# Mutations in a nanobody against a *Chitinophaga* dehydratase

The target is 3-hydroxyacyl-[acyl-carrier-protein] dehydratase from *Chitinophaga*.

Target sequence: MLENSFYTITQEERGDNSIAVTVRLDAGHSIFAGHFPGQPVVPGVCMMQIVKELLDKGTAQNTLLRHGSNIKFLNFIDPVKQPEVNITVQYVAQPDASWKVSANIRFGEIIFFKFQGNFISQTT

Starting nanobody, numbered sequentially along the chain: EVQLQASGGGLVQPGGSLRLSCAASGIIFSLYEMSWYRQAPGKQREVVATIFTPDLIDYQDSVEGRFTISRDMAKNTVYLQMNSLKPEDTAVYFCNADFGTLPELDYWGQGTQVTVSS

The two are predicted to dock like this:
């Protein structure tokens, strides 16, 4: 769980099939100590995990990745220089009870990350 | 210096099992997406399974339900448990560690041969 540790949500907007947030990254987080001293860089797995956490928030479910069909890391994020980013997750229920998901991380015209994939809900 | 050392390949009969291991050094293991790829003779290398985080695991359709990717954080090792092996699984298997956002931080181990034949 990265929420309220690696990032905090400062603004949130929900649609019928979407969640859009502004997040503030914690540039002092221990993740950055190893990557890299003097030049922190957000790892790709952290971007993936944030998308999953927002998907779970938007759907009110615990989801698991079934398939990542398009995963693009377009620009790296230095959390000191770019402490806030906008994240959008769109999710559409499918006939087989899965979720078709599209997400991106951006700030203004800069796109850092794009994701398309399929998730399944974990029922207890 | 980054090293990925893959092992555990071998010859097995159809329906058999193997467990591949890939020990990583020189990276912070939890911050990399870890993948197994395979390459059969005359074919392009293809992704078999990727673990991004414990909640985000992706399998190629042909191996889903038969193969399980996992990792041991204490040993900096990623595993591929291969069950119900078929002749079409015959390939050289490679492990990969990819930071994602920095394309130069993309590391490959040497391959380990898996052969499935009766």
């Amino acid at each position: 769980m990265l929420e309220n540790s690696f990032y905090t949500i400062t603004q949130e907007e929900r649609g019928d099939n979407s969640i859009a947030v502004t997040v503030r990254l914690d540039a002092g987080h221990s993740i950055f100590a190893g990557h890299f001293p003097g030049q922190p860089v957000v790892p790709g797995v952290c971007m993936m995990q944030i998308v999953k956490e927002l998907l779970d928030k938007g759907t009110a479910q615990n989801t698991l990745l079934r398939h990542g069909s398009n995963i693009k890391f377009l620009n790296f994020i230095d959390p000191v220089k770019q402490p806030e980013v906008n994240i959008t997750v769109q999710y559409v229920a499918q006939p087989d009870a899965s979720w078709k998901v599209s997400a991106n991380i951006r700030f203004g015209e800069i796109i850092f990350f794009k994701f398309q994939g399929n998730f399944i809900s974990q029922t207890t | 210096e980054v090293q990925l050392q893959a092992s555990g390949g071998g010859l097995v009969q159809p329906g058999g099992s193997l467990r591949l291991s890939c020990a990583a050094s020189g990276i912070i293991f939890s911050l990399y997406e870890m993948s197994w790829y395979r390459q059969a003779p005359g074919k392009q290398r293809e992704v078999v399974a990727t673990i991004f985080t414990p909640d985000l695991i992706d399998y190629q359709d042909s191996v889903e339900g038969r193969f399980t990717i996992s990792r041991d954080m204490a040993k900096n090792t990623v595993y591929l448990q291969m069950n119900s092996l078929k002749p079409e699984d015959t390939a050289v298997y490679f492990c990969n560690a990819d930071f994602g956002t920095l394309p130069e931080l993309d590391y490959w181990g040497q391959g380990t041969q898996v052969t499935v034949s009766s």

All structures and outcomes described here come from computation, and none has been measured in an experiment.

## 1. L102Y

The L102Y variant's predicted affinity sinks below that of its parent, the starting design. In the parent, L102 of CDR3 rests against the target's F36, V41 and F76. The variant cannot be placed reliably, but tyrosine may be too long or too polar for this hydrophobic patch. Leucine stays.

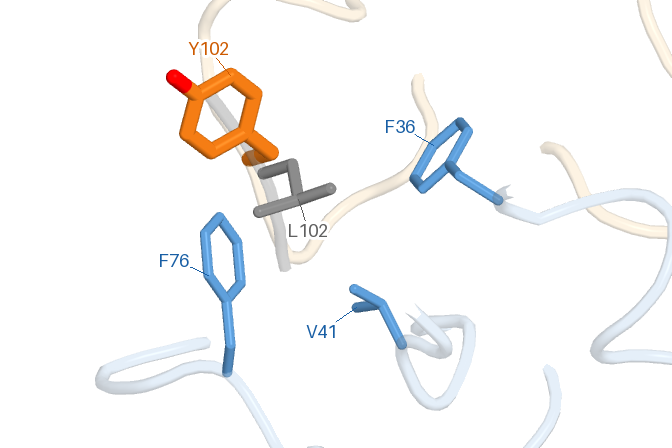
L102Y, with the old side chain in gray, the new one in orange and target residues F36, V41 and F76 in blue. The close-ups each come from a single predicted structure, whose polar contacts are dashed; the text counts only contacts that most of the models share.

## 2. Y32F and E33D

According to the prediction, Y32F with E33D makes the binder far worse at holding the target. In CDR1, Y32 lies against target H35 and hydrogen-bonds to it, while E33 only grazes target V45 and F73. Losing the tyrosine hydroxyl is a plausible cause, although the mutations are not separated and the new geometry is uncertain. Neither is kept.

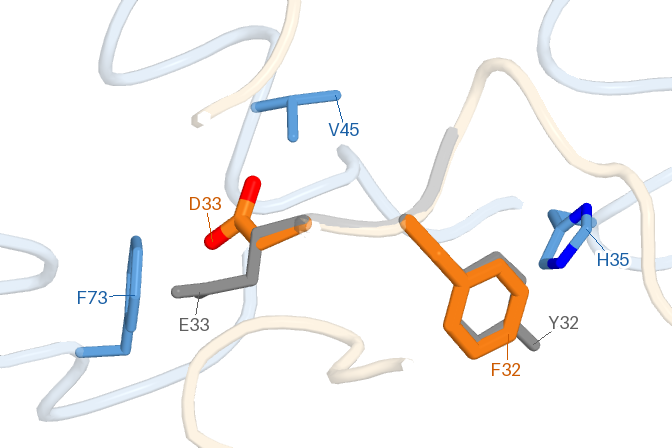
Y32F and E33D, overlaid on the parent's pose, with target H35, V45 and F73.

## 3. S30N and T101K

When S30N and T101K are introduced, the modelled complex is much weaker. The parent's S30 hardly reaches target V45, whereas its T101 hydrogen-bonds to the backbone of target V42 and sits against M47, F73 and F76. No dependable arrangement emerges for the variant. A long, charged lysine would seem ill suited to those nonpolar surroundings, but S30N may contribute. Both are dropped.

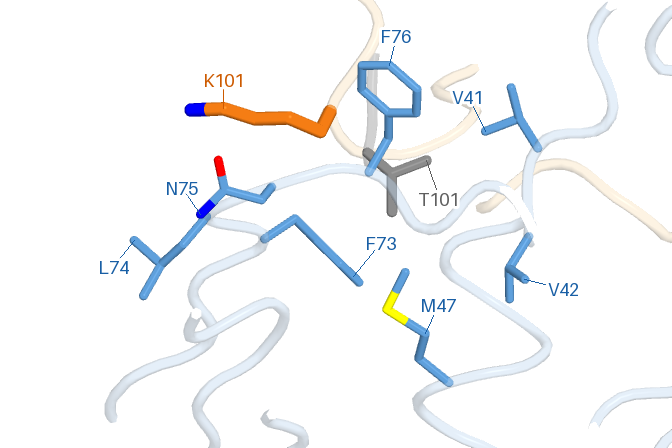
T101K among target residues including V42, M47, F73 and F76.

## 4. L56Y

The L56Y variant's computed affinity falls far below the parent's. L56 of CDR2 nestles among the target's M48, K52, L65 and F119. The tyrosine's contacts are unresolved, but a site that fits leucine may lack room for a rigid ring and its hydroxyl. Leucine is retained.

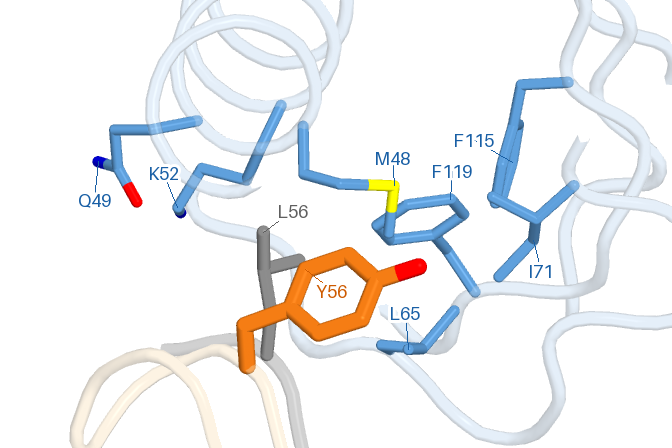
L56Y, overlaid on the parent's pose, near target M48, K52, L65 and F119.

## 5. L31I

By the prediction, L31I leaves the binder much less able to hold the target. The binder's L31 touches the target's I31, H35 and P43. Isoleucine is equally large but branches closer to the backbone, so the loss suggests that shape matters here as well as hydrophobicity. There is no reliable structure to confirm this, and the parent stands.

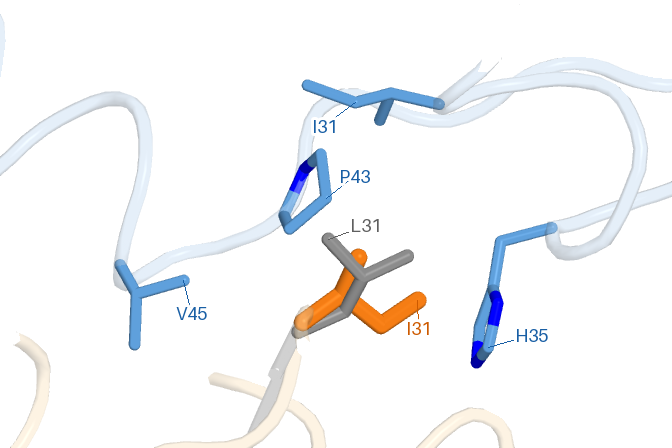
L31I, superimposed on the parent's pose, with target I31, H35, P43 and V45.

## 6. G100I and T101Y

With G100I and T101Y in place, the predicted complex is far weaker. The parent's G100 just brushes target F73, beside the hydrogen bond from binder T101 to target V42. Both mutations add bulk, and replacing glycine also restricts the backbone. Either could dislodge CDR3, though the variant's placement is unclear. The pair is discarded.

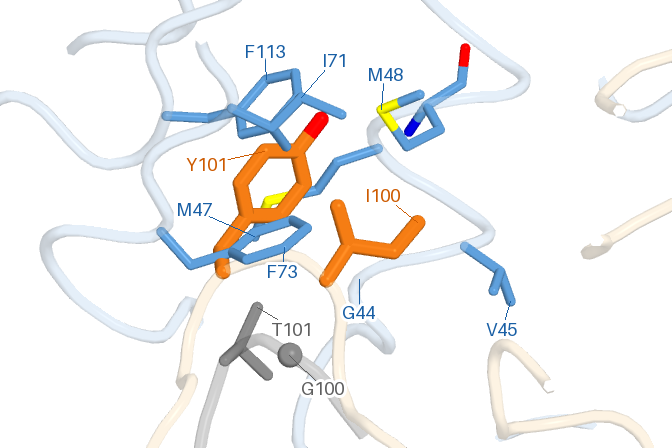
G100I and T101Y, overlaid on the parent's pose, near target V45, M47, I71 and F73.

## 7. L56M and F99L

The expected affinity of the L56M, F99L variant drops far below the parent's. Methionine puts a flexible chain where binder L56 meets target M48, K52, L65 and F119. Leucine removes the ring of binder F99, which lies against target H35, V41 and P43 while its backbone hydrogen-bonds to that of G44. Without a trustworthy model of the complex, neither change can be singled out. Neither is carried forward.

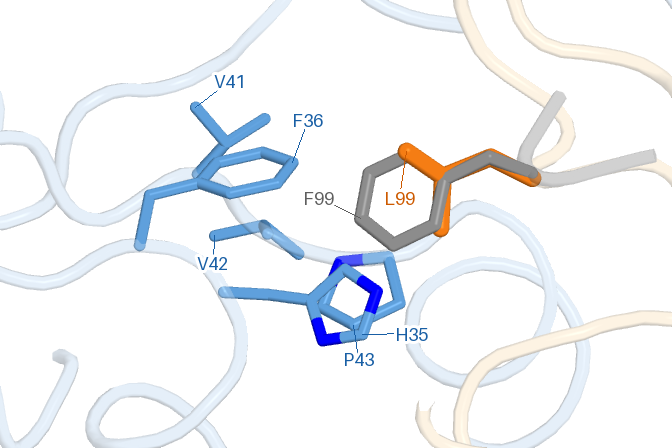
F99L, superimposed on the parent's pose, with target H35, F36, V41, V42 and P43.

## 8. F52I

According to the prediction, F52I makes the binder worse at holding the target. F52 of CDR2 contacts target M48, L65 and I71, whereas isoleucine meets V45 and M48. Elsewhere, binder D55 gains a salt bridge to target K52, and binder T101 loses contact with target F76. The new interactions apparently do not make up for the ring's longer reach, and the mutation is dropped.

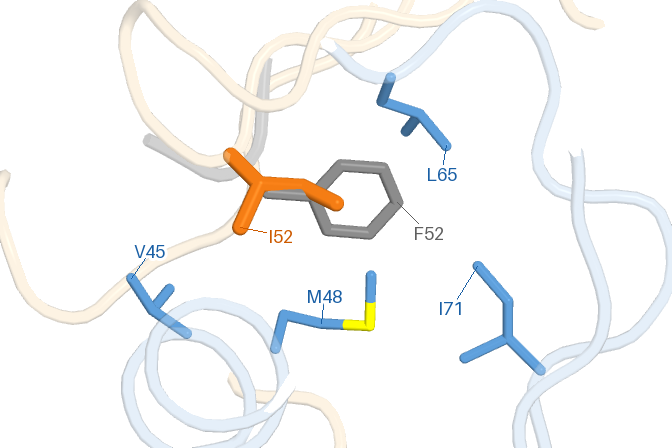
F52I with target V45, M48, L65 and I71.

## 9. F52Y

When F52Y is introduced, the modelled complex is tighter. Tyrosine preserves the ring's contacts with target M48, L65 and I71, and binder F99 now also reaches target F36. The hydroxyl shows no hydrogen bond to the target, so the local contacts do not explain the gain, which may reflect a small shift in seating. This variant becomes the parent.

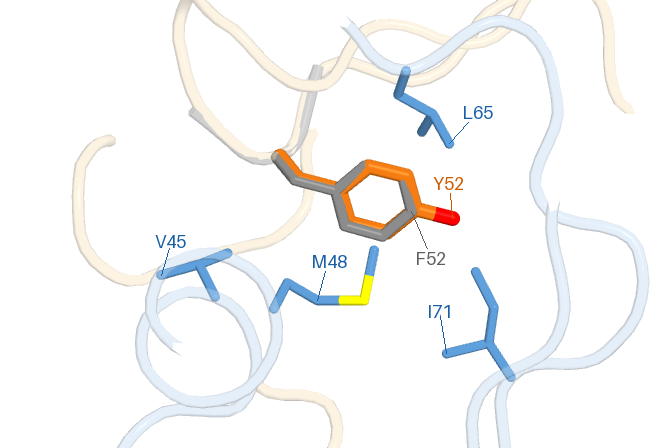
F52Y with target V45, M48, L65 and I71.

## 10. F99L

The F99L variant's predicted affinity sinks far below that of the new parent. There, binder F99 spans target H35, F36, V41 and P43 and keeps its backbone bond to G44. The leucine's contacts cannot be assigned, but it presumably covers this loop less well than a flat ring. F99L is thus damaging even without L56M, and phenylalanine stays.

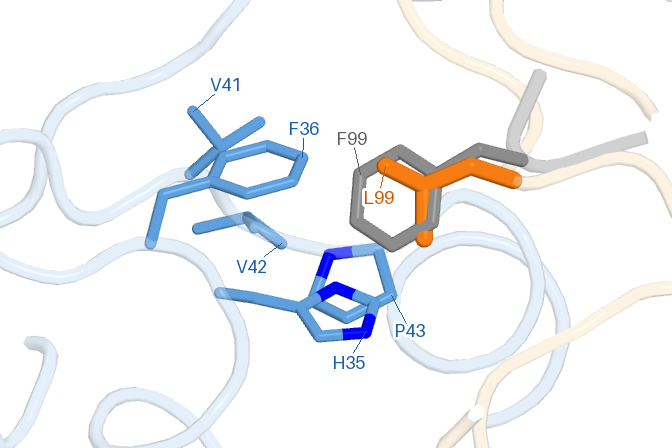
F99L beside target H35, F36, V41, V42 and P43.

## 11. F99W

The prediction has F99W making the binder far worse at holding the target. Tryptophan keeps an aromatic surface for target H35, F36, V41 and P43, yet yields no well-defined complex. Since both a smaller and a larger side chain fare badly, the site seems closely matched to phenylalanine, which is retained.

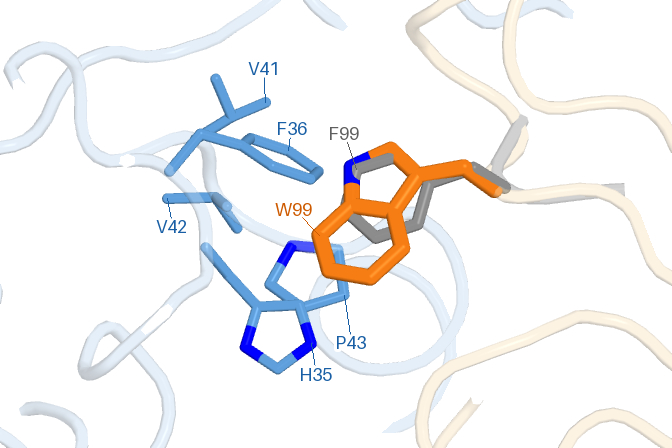
F99W beside target H35, F36, V41, V42 and P43.

## 12. T101S

Once T101S is introduced, the computed complex is tighter. Serine keeps the hydrogen bond to the backbone of target V42 but gives up threonine's contacts with M47, F73 and F76. Lost packing does not itself explain a gain. The methyl group may crowd the site, which would also fit the poor results of the variants carrying lysine or tyrosine here. T101S joins F52Y in the parent.

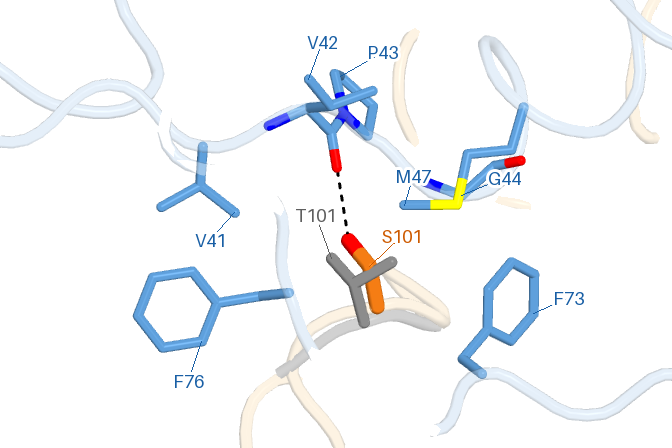
T101S among target residues including V42, M47, F73 and F76.

## 13. I28P and I57L

The I28P, I57L variant's predicted affinity rises above the parent's. Binder P28 rests on target G34 and H35, as isoleucine did. Binder residue 57 remains peripheral, skimming target L65 and now R66. Proline may steady CDR1 by restricting its backbone, but the contacts change little and neither mutation can take the credit alone. Both are carried forward.

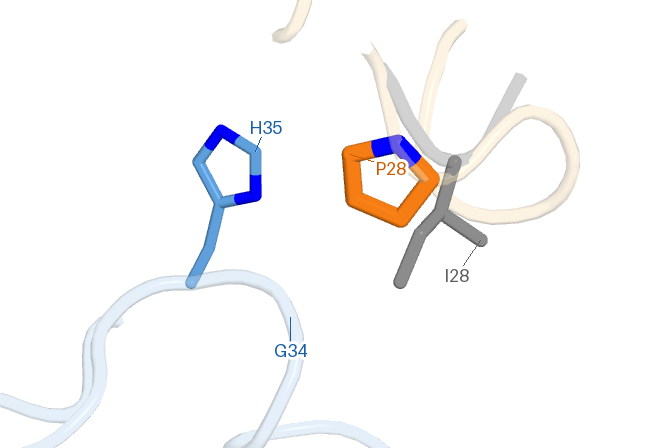
I28P with target G34 and H35.

## 14. P28A

According to the prediction, P28A loosens the binder's hold on the target. Where proline lies against target G34 and H35, alanine makes only glancing contact with H35. It probably offers too little surface compared with proline or isoleucine, and may also leave the loop more mobile. Proline stays.

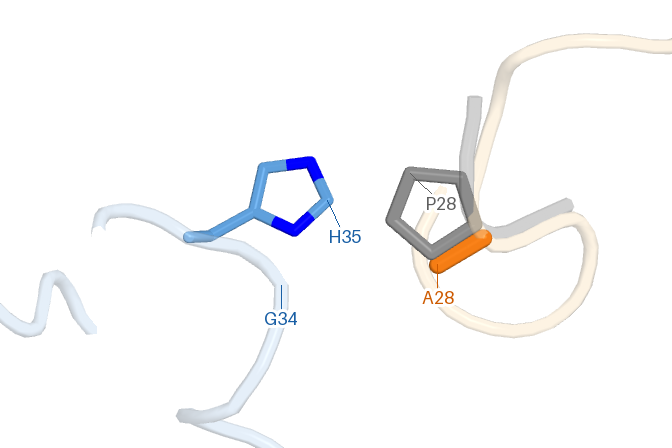
P28A with target G34 and H35.

## 15. Y52N and D55E

When Y52N and D55E are introduced, the predicted complex is much weaker. In the current parent, Y52 contacts target M48 and L65. Binder D55 lies against target K52 and L64, forming a salt bridge with K52 and a backbone-to-backbone hydrogen bond with L65. Asparagine removes the ring, while glutamate keeps the charge but moves it outward. Ring loss would agree with the F52I result, but the variant has no settled structure and either mutation could be responsible. Both are dropped.

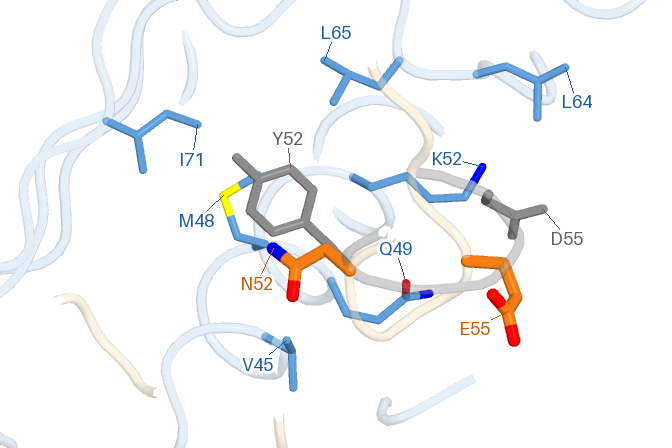
Y52N and D55E, overlaid on the parent's pose, near target M48, K52, L64 and L65.

## 16. E33V and L56W

The computed affinity of the E33V, L56W variant falls far below the parent's. Binder E33 scarcely meets target V45, while binder L56 fits among target M48, K52, L65 and F119. Tryptophan may overfill that site, as suspected for tyrosine, though the new contacts are unknown and E33V cannot be excluded as a cause. The parent is unchanged.

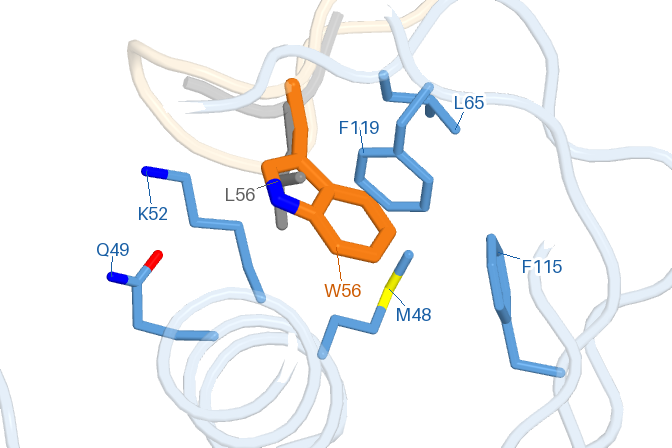
L56W among target residues including M48, K52, L65 and F119.

## 17. D58T

By the prediction, D58T makes the binder far worse at holding the target. D58 of CDR2 lies against target H67 and hydrogen-bonds both to it and to the backbone of G68. Threonine touches target L65 and H67 but forms neither bond, and binder P28 loses its contact with target G34. Packing alone appears unable to replace the carboxylate's hydrogen bonds, so aspartate is kept.

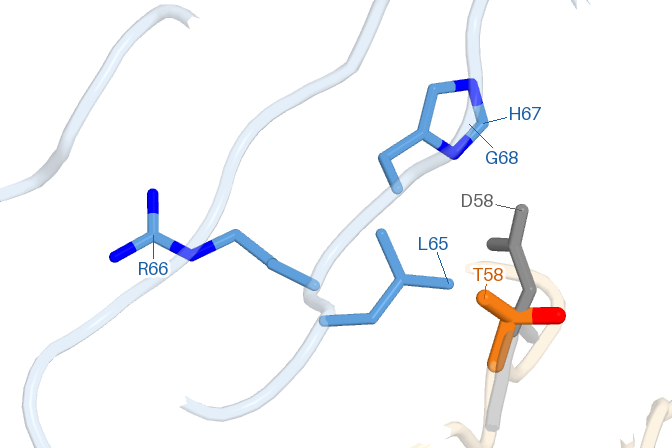
D58T with target L65, R66, H67 and G68.

## The resulting design

The best design is variant 13, which carries I28P, F52Y, I57L and T101S. It is predicted to bind far better than the starting nanobody, with a confidently modelled interface.

Final sequence: EVQLQASGGGLVQPGGSLRLSCAASGIPFSLYEMSWYRQAPGKQREVVATIYTPDLLDYQDSVEGRFTISRDMAKNTVYLQMNSLKPEDTAVYFCNADFGSLPELDYWGQGTQVTVSS

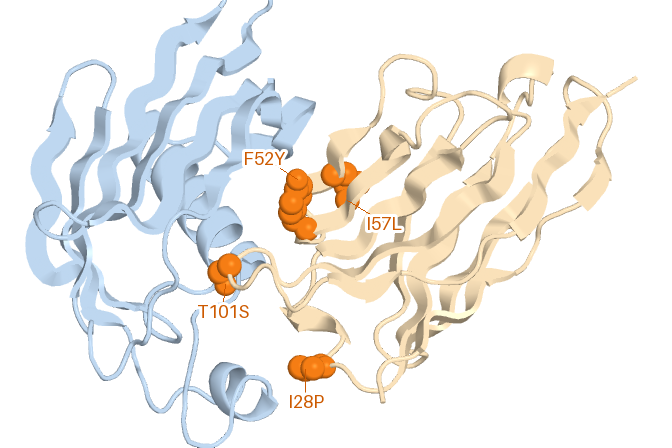
The final complex, with the target in pale blue, the binder in pale orange and the side chains changed by I28P, F52Y, I57L and T101S as orange spheres.

## What the target wants from a binder

In CDR1, the predictions favor proline over alanine at 28, leucine at 31 and a hydrogen-bonding tyrosine at 32, together covering target I31, G34, H35 and P43.

In CDR2, they favor an aromatic ring at 52, preferably tyrosine, and leucine at 56 against target M48 and L65. Aspartate at 58 supplies hydrogen bonds to target H67 and G68. Binder T53 and D55 add polar links to target Q49 and K52, though neither is tested alone.

In CDR3, they favor phenylalanine at 99, a small hydroxyl-bearing serine at 101 for the backbone of target V42, and leucine at 102 against target F36, V41 and F76.

The changes to avoid are extra bulk at binder positions 56, 99, 102 and probably 101, altered branching at 31, loss of the ring at 52 or 99, and loss of hydrogen bonding at 58 and possibly 32.